# Mutating a minibinder against a DUF3617 family protein

The target, a DUF3617 family protein from Pseudomonadota: MQVRNVVRAMIAGLAATGGLAAAAPAGAPTLAALARIEPGEWQFKALDSDAPPRSICIADARPLIQFGHGNAQCQHKVLVDDANVARVTYVCPGTGHGQTSVKVATQRNFNLETQGILSGAPFDEQYEARRVGDCAAGVARLK

The 77-residue starting binder: MKLSKKYKEELEKLVKELEKEYGVKITVNFYDLKMGPLVYLKSEKGEESLVVYLKEDGSIIIENPEEVIKEFVKKLV

The predicted pose of the binder on its target:
Amino acid sequence: MQVRNVVRAMIAGLAATGGLAAAAPAGAPTLAALARIEPGEWQFKALDSDAPPRSICIADARPLIQFGHGNAQCQHKVLVDDANVARVTYVCPGTGHGQTSVKVATQRNFNLETQGILSGAPFDEQYEARRVGDCAAGVARLK
Amino acid sequence: MKLSKKYKEELEKLVKELEKEYGVKITVNFYDLKMGPLVYLKSEKGEESLVVYLKEDGSIIIENPEEVIKEFVKKLV
Repeated sequence: MQVRNVVRAMIAGLAATGGLAAAAPAGAPTLAALARIEPGEWQFKALDSDAPPRSICIADARPLIQFGHGNAQCQHKVLVDDANVARVTYVCPGTGHGQTSVKVATQRNFNLETQGILSGAPFDEQYEARRVGDCAAGVARLK
Repeated sequence: MKLSKKYKEELEKLVKELEKEYGVKITVNFYDLKMGPLVYLKSEKGEESLVVYLKEDGSIIIENPEEVIKEFVKKLV
């Protein structure tokens, strides 16, 4: 029991601070592939699940790199920045860390893969996302 | 892609040696995930992950796993 009370998790391994990007969420790196993602309403279909697609409104695609960690303050390291692929590792002190790959097929279709540790537990998620139009009222925003 | 049993054993051996050298206790967890394996190091004083990155050709991008683990252990003391 004593061990859990002492741990202030510093996750610094291969996921050191992101290259040129600032540590704040608003300072997430600008990546060529993410810039191709057209703003609007996107349906995310989890690839290993029977769950129906869920809608997410994207105005700024940069939060995709830490998908599932919300507005947590994270440090990023860019592994791949090209026209079709963005790959990033990130560390969010106190909540987790991970790696995300966004592969953009067209301005209206991308695949997102993400894995890591969130609150001490592993996660491993894959999505296909397709743009369906302008954002309808009430659709949750990508954060 | 998975870490081989031999490689997992080599990493565990390295961790065990560092535990003795620095007087710390480290739990090692291996997760075989779709973007590549994840090695999660946990101690009473901190946590660290060794993330294996896969290139599109299937090759692995862990440049210095021994150095990463050693640096983690040094920060615990």

The site lies mostly on target strands. The binder's 33–36 loop sits against target Q115 and D124, while its strands cover target H97, I117 and P122. All structures and binding outcomes here are computed, not measured.

Each variant is made from, and compared with, the best design so far: the incumbent. Mutated residues are the binder's, and the residues they touch are the target's.

## K34L, S43F, K45V

Loop residue K34 salt-bridges target D48 and hydrogen-bonds to D124 and Q126. Binder S43 and K45 make no lasting contact.

Q: Is this variant predicted to be beneficial, detrimental or neutral?

A: Strongly detrimental, with no reliable pose. Leucine cannot form the salt bridge, which may contribute.

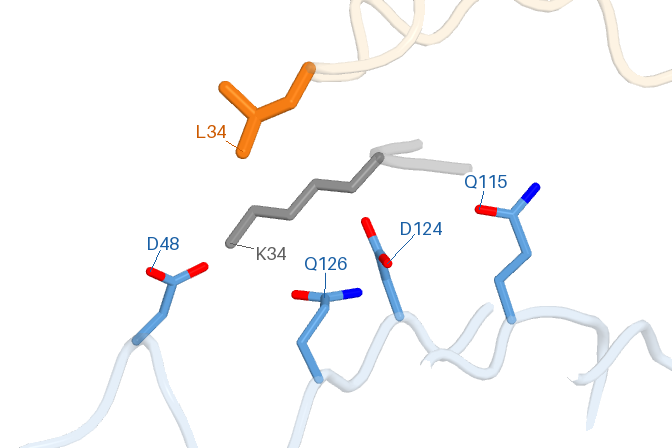
K34L overlaid on the incumbent's pose, with the old side chain gray, the new one orange, and target D48, D124 and Q126 blue. Here and below, any dashes link polar atoms that lie close in one sampled model; the text goes by what most predictions agree on, which may be fewer bonds.

## L33I, Y40P, E44L

Loop residue L33 rests against target Q115 and D124, and strand residue Y40 against I117. Binder E44 has no steady partner.

Q: Do these mutations hurt predicted binding?

A: Yes, badly, and docking becomes uncertain. Proline, lacking a backbone NH, may disrupt the strand.

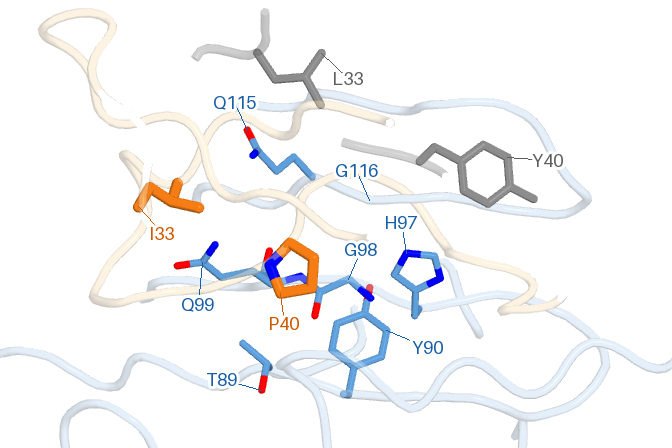
Y40P and L33I on the incumbent's pose, near target H97 and Q115.

## L33W, M35D, E44D

Near L33, loop residue M35 nestles among target Q99–S101 and E113–Q115. Binder E44 is outside the interface.

Q: How does the prediction rate these: helpful, harmful or neutral?

A: Very harmful, leaving no convincing pose. Burying a charge in methionine's place is probably costly.

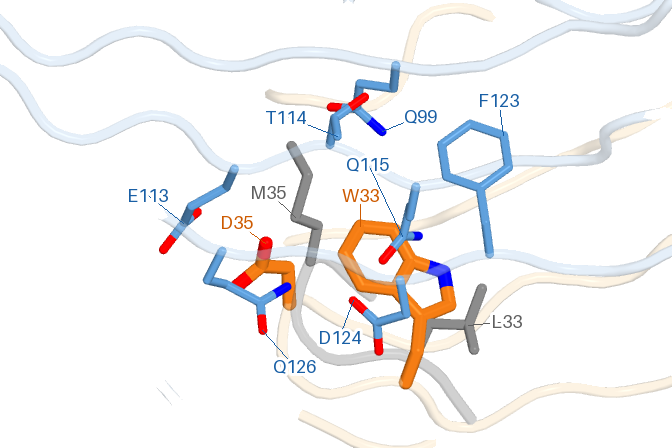
M35D and L33W on the incumbent's pose, near target E113 and Q115.

## L33S, M35L, K45D

Binder L33 and M35 both touch target Q115; K45 has no regular partner.

Q: What happens to predicted affinity?

A: It falls sharply, with no dependable pose. Small serine and branched leucine may fit this surface poorly.

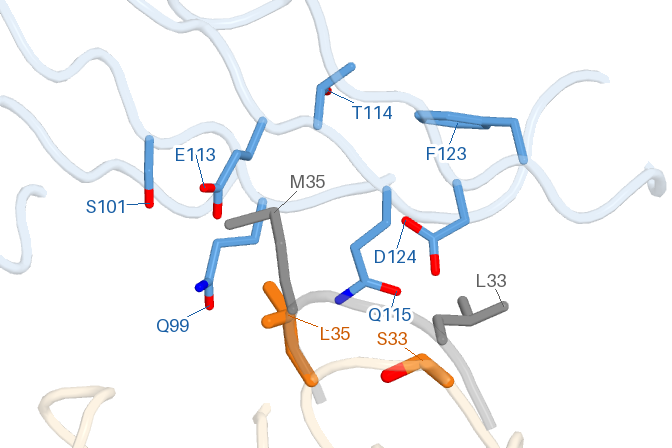
M35L and L33S near target Q99, Q115 and D124.

## K34R, E56A

K34 pairs with target D48, while binder loop residue E56 has no steady partner.

Q: Would these tighten or loosen the modelled grip?

A: Neither, likely, so the incumbent stays. In a shifted pose, R34 adds a salt bridge to D124 and a backbone hydrogen bond to Q115, but loses the Q126 hydrogen bond.

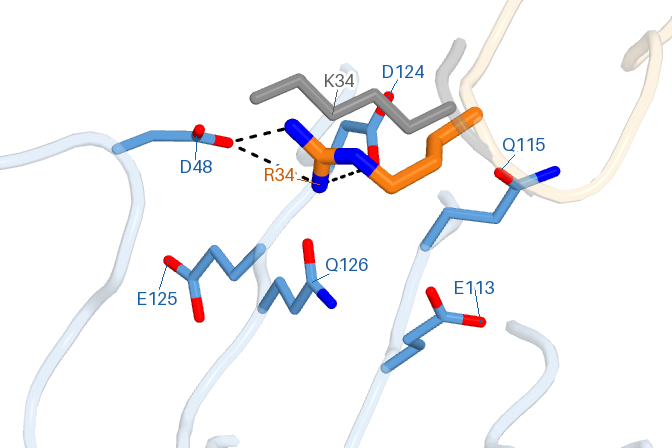
K34R near target D48, Q115 and D124.

## K34R, E44D, E47T

The lysine facing target D48 changes again, alongside two loop glutamates outside the interface.

Q: Which label fits the prediction: beneficial, detrimental or neutral?

A: Neutral, and nothing is kept. R34 bridges D48 and D124. The pose shifts, trading contacts: binder V51 gains target H97, for example, while binder Y53 loses target L79.

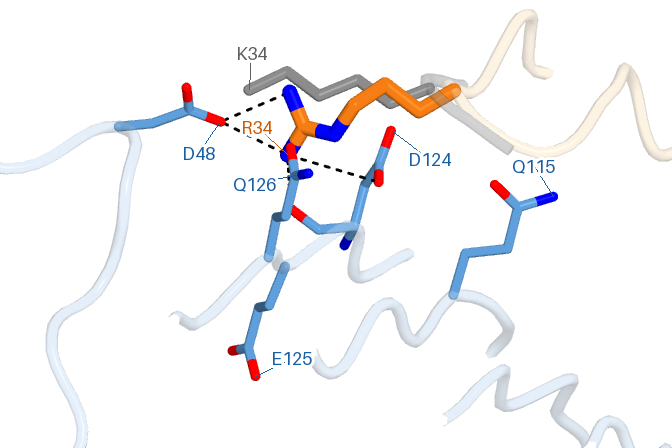
K34R near target D48, D124 and Q126.

## L33N, L38A, E48Q

L33 touches target Q115 and D124, strand residue L38 covers G116 and I117, and binder E48 grazes target M10.

Q: Does computed binding suffer?

A: Yes, severely, and no clear pose emerges. Losing both leucines probably strips away useful nonpolar packing.

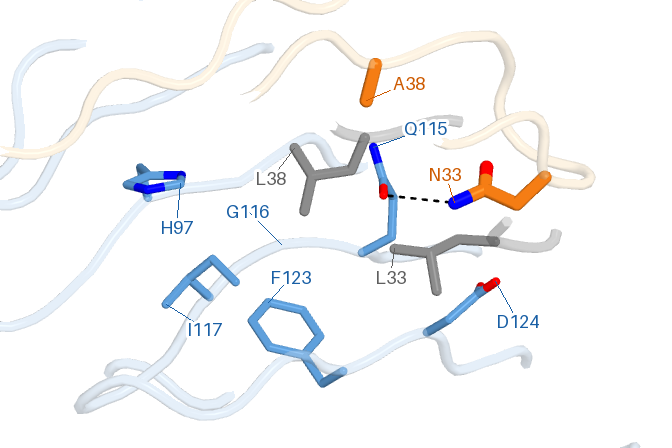
L33N and L38A near target Q115, G116 and I117.

## S43I, E47A, L54F

Strand residue L54 only brushes target R87. Binder S43 and E47 make no lasting contact.

Q: Is this set expected to help, hurt or do nothing?

A: Hurt, greatly, with no trustworthy pose. These sparse contacts don't explain why.

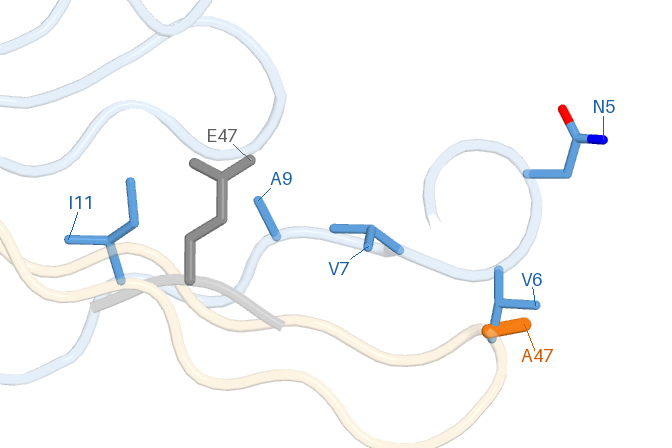
E47A on the incumbent's pose, near target V6, V7 and A9.

## Y31F, L38I

On the binder's strands, Y31 meets target P122, and L38 meets G116 and I117.

Q: What does this pair do to predicted affinity?

A: It leaves it about unchanged, so the incumbent stays. The pose shifts: F31 adds I117, I38 keeps leucine's partners, and binder K34 gains a backbone hydrogen bond to Q115. Similar shapes seem tolerated.

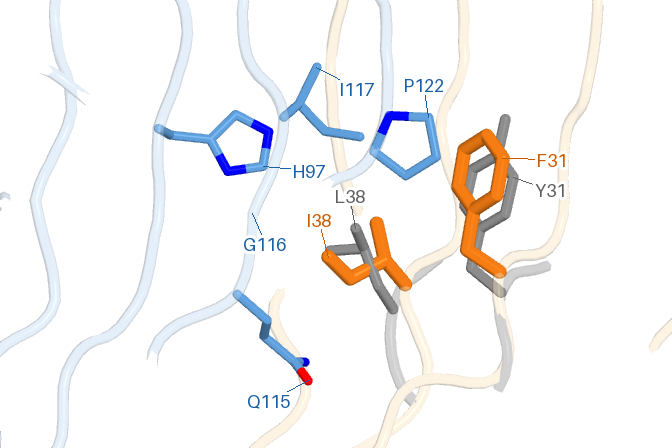
L38I and Y31F near target I117 and P122.

## Y40K, Y53I, K55F

Y40 leans on target I117, and strand residue Y53 on L79, T89 and Q99. Binder K55 has no steady partner.

Q: Would the predicted grip tighten or loosen?

A: Loosen, drastically, with no reliable placement. Removing both aromatic rings may cost too much packing.

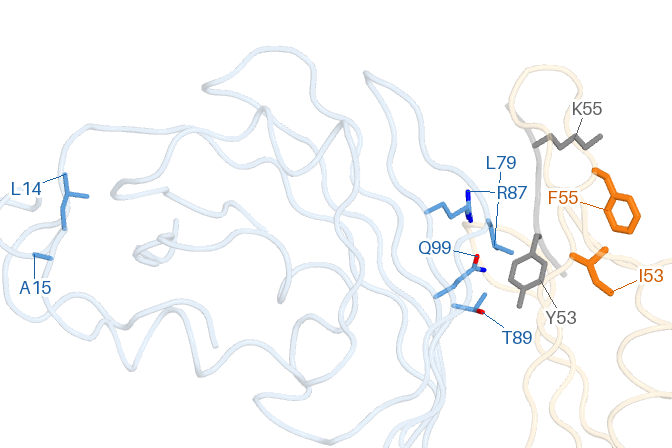
Y53I and K55F near target L79, T89 and Q99.

## M35Q, L38K, Y53W

M35 lies against target Q115 and its neighbours, L38 against G116 and I117, and Y53 against L79, T89 and Q99.

Q: Beneficial, detrimental or neutral in the model?

A: Highly detrimental, and the pose is uncertain. Lysine likely suits the nonpolar I117 patch poorly, though any of the three could matter.

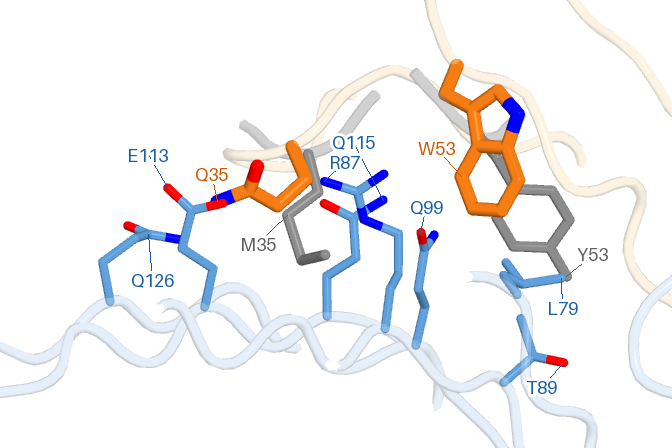
M35Q and Y53W on the incumbent's pose, near target T89, Q99 and Q115.

## L33S, S43D, F72Y

L33 contacts target Q115 and D124. Binder S43 and helix residue F72 sit outside the interface.

Q: Do these hurt predicted binding?

A: Yes, heavily, leaving no credible pose. Serine may give up leucine's packing, while the other mutations could disturb the fold.

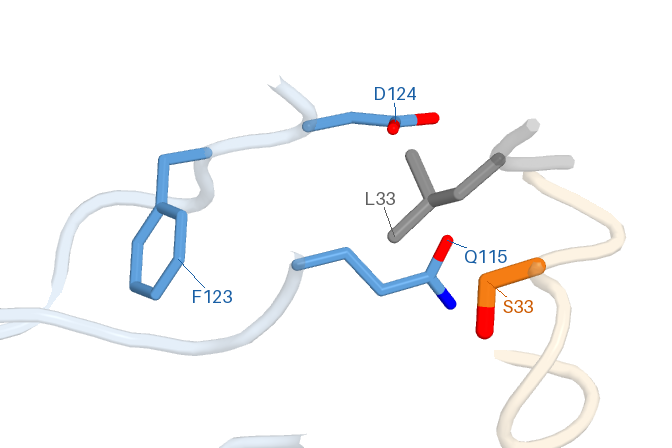
L33S near target Q115, F123 and D124.

## Y53F, N64S, K70E

Y53 touches target L79, T89 and Q99. Binder N64, in a loop, and K70, in a helix, have no steady partners.

Q: How does the model rate these: helpful, harmful or neutral?

A: Helpful, and all three enter the new incumbent. The pose shifts, yet none of the new residues holds a steady contact, so the gain is unexplained.

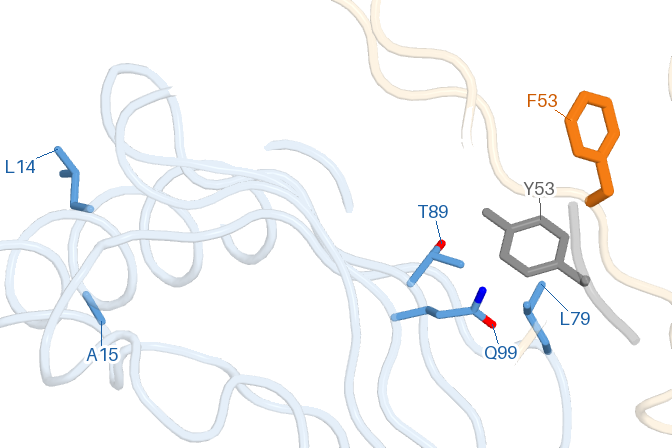
Y53F near target L79, T89 and Q99.

## M35L, L50P

In this incumbent, M35 touches target Q99 and E113–Q115, while strand residue L50 covers H97 and I117.

Q: What happens to computed affinity?

A: It drops steeply, with no convincing pose. Proline may break the strand, and leucine may lack methionine's reach.

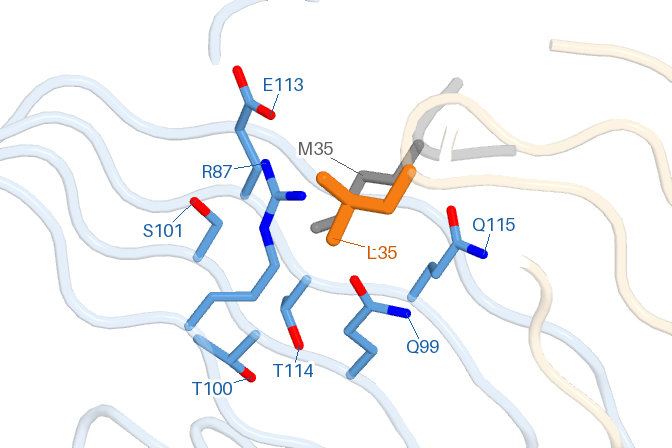
M35L near target Q99, E113 and Q115.

## K6E, L54F, I62D

L54 now rests on target Q99. Binder K6, in a helix, and I62, in a loop, make no lasting contact.

Q: Would these tighten or loosen the predicted grip?

A: Tighten it, and all three carry forward. In a shifted pose, D62 salt-bridges target K77, binder V51 gains H97 and I117, and binder F53 gains G98. The charge pair is a plausible contributor. F54 only skims Q99, and also appears in an earlier losing variant.

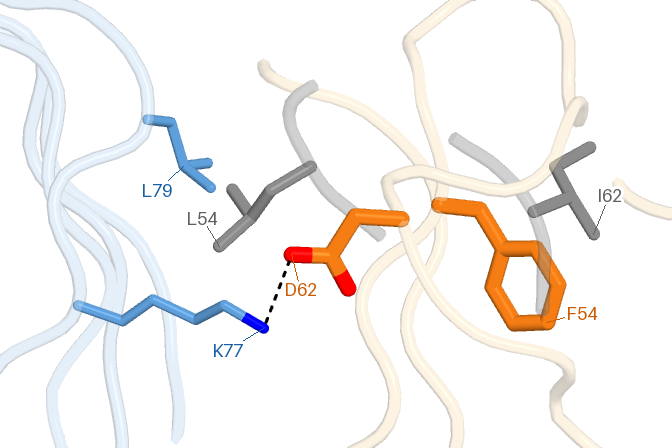
L54F and I62D near target K77 and L79, with the old binder overlaid on the new pose.

## K34R, E47D

K34 salt-bridges target D48 and touches D124 and Q126. Binder E47 remains outside the interface.

Q: Is the predicted effect beneficial, detrimental or neutral?

A: Beneficial, making this the incumbent. R34 keeps D48, adds a D124 salt bridge, and gains hydrogen bonds with Q115, Q126 and the D124 backbone. Arginine's broad charged tip may help here, though earlier K34R variants are neutral and E47D could contribute.

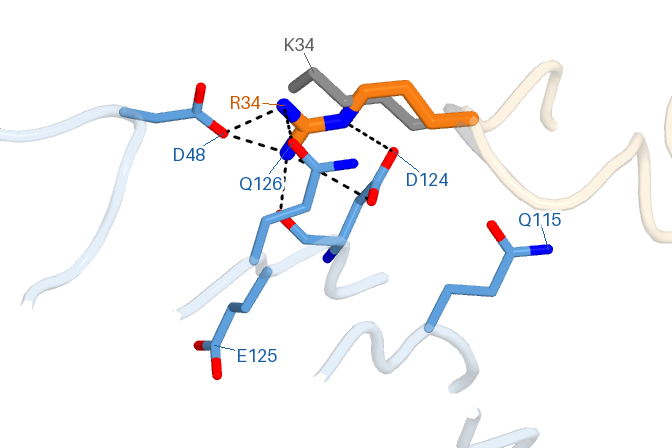
K34R near target D48, Q115, D124 and Q126.

## R34K, V52I

R34 bridges target D48 and D124, while binder strand residue V52 has no steady partner.

Q: Does this pair hurt modelled binding?

A: No, it is essentially unchanged, and the incumbent stays. Lysine loses the D124 salt bridge and Q115 bond but retains D48 and Q126. Arginine's extras appear dispensable, unless V52I compensates.

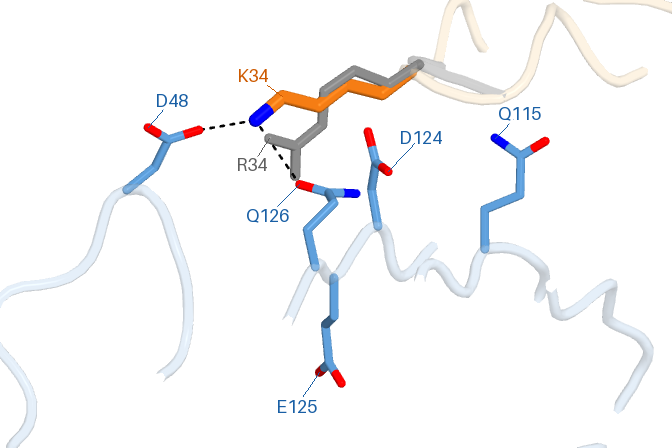
R34K near target D48, D124 and Q126.

## Y31I, V51D, E56D

Y31 covers target I117 and P122, strand residue V51 covers H97 and I117, and binder E56 now salt-bridges R87.

Q: Are these predicted to help, hurt or do nothing?

A: Hurt, severely, with no dependable pose. Aspartate probably fits badly against I117, and shorter D56 may miss R87.

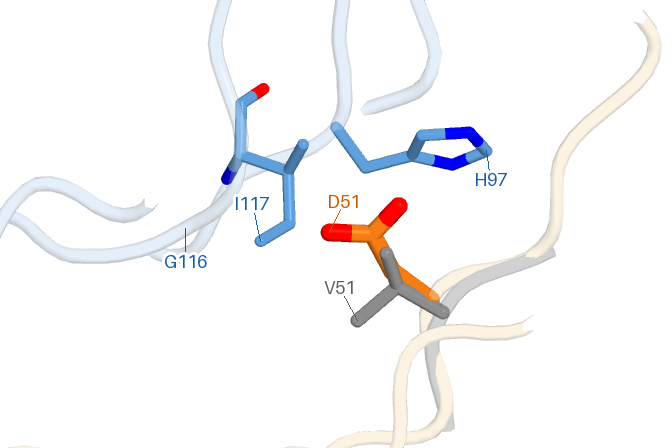
V51D on the incumbent's pose, near target H97, G116 and I117.

## The resulting design

The best design carries K6E, K34R, E47D, Y53F, L54F, I62D, N64S and K70E. It is predicted to bind far better than the start, with a confidently modelled interface.

Its sequence: MKLSKEYKEELEKLVKELEKEYGVKITVNFYDLRMGPLVYLKSEKGDESLVVFFKEDGSIIDESPEEVIEEFVKKLV

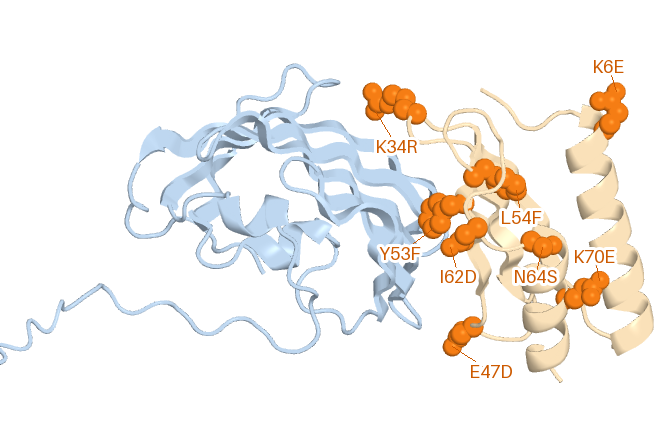
The final complex, with the target pale blue, the binder pale orange, and side chains that differ from the start as orange spheres.

## What this target wants

In the binder's central loop, the predictions favor leucine at 33, arginine or lysine at 34 facing target D48, and flexible, nonpolar methionine at 35. The backbones of binder M35 and G36 hydrogen-bond to target Q115.

On the binder's strands, they favor aromatics at 31 and 40 and branched nonpolar residues at 38 and 51, all around target I117. Binder S49 hydrogen-bonds to target H97, and binder F53 ends up across target T89 and H97–Q99. Further along, binder I61 meets target L79, while acids at 56 and 62 pair with target R87 and K77.

The predictions argue against strand prolines, charged or small polar residues at the packing positions, and losing the positive charge at 34. Because every variant combines mutations, these preferences for individual positions remain inferences.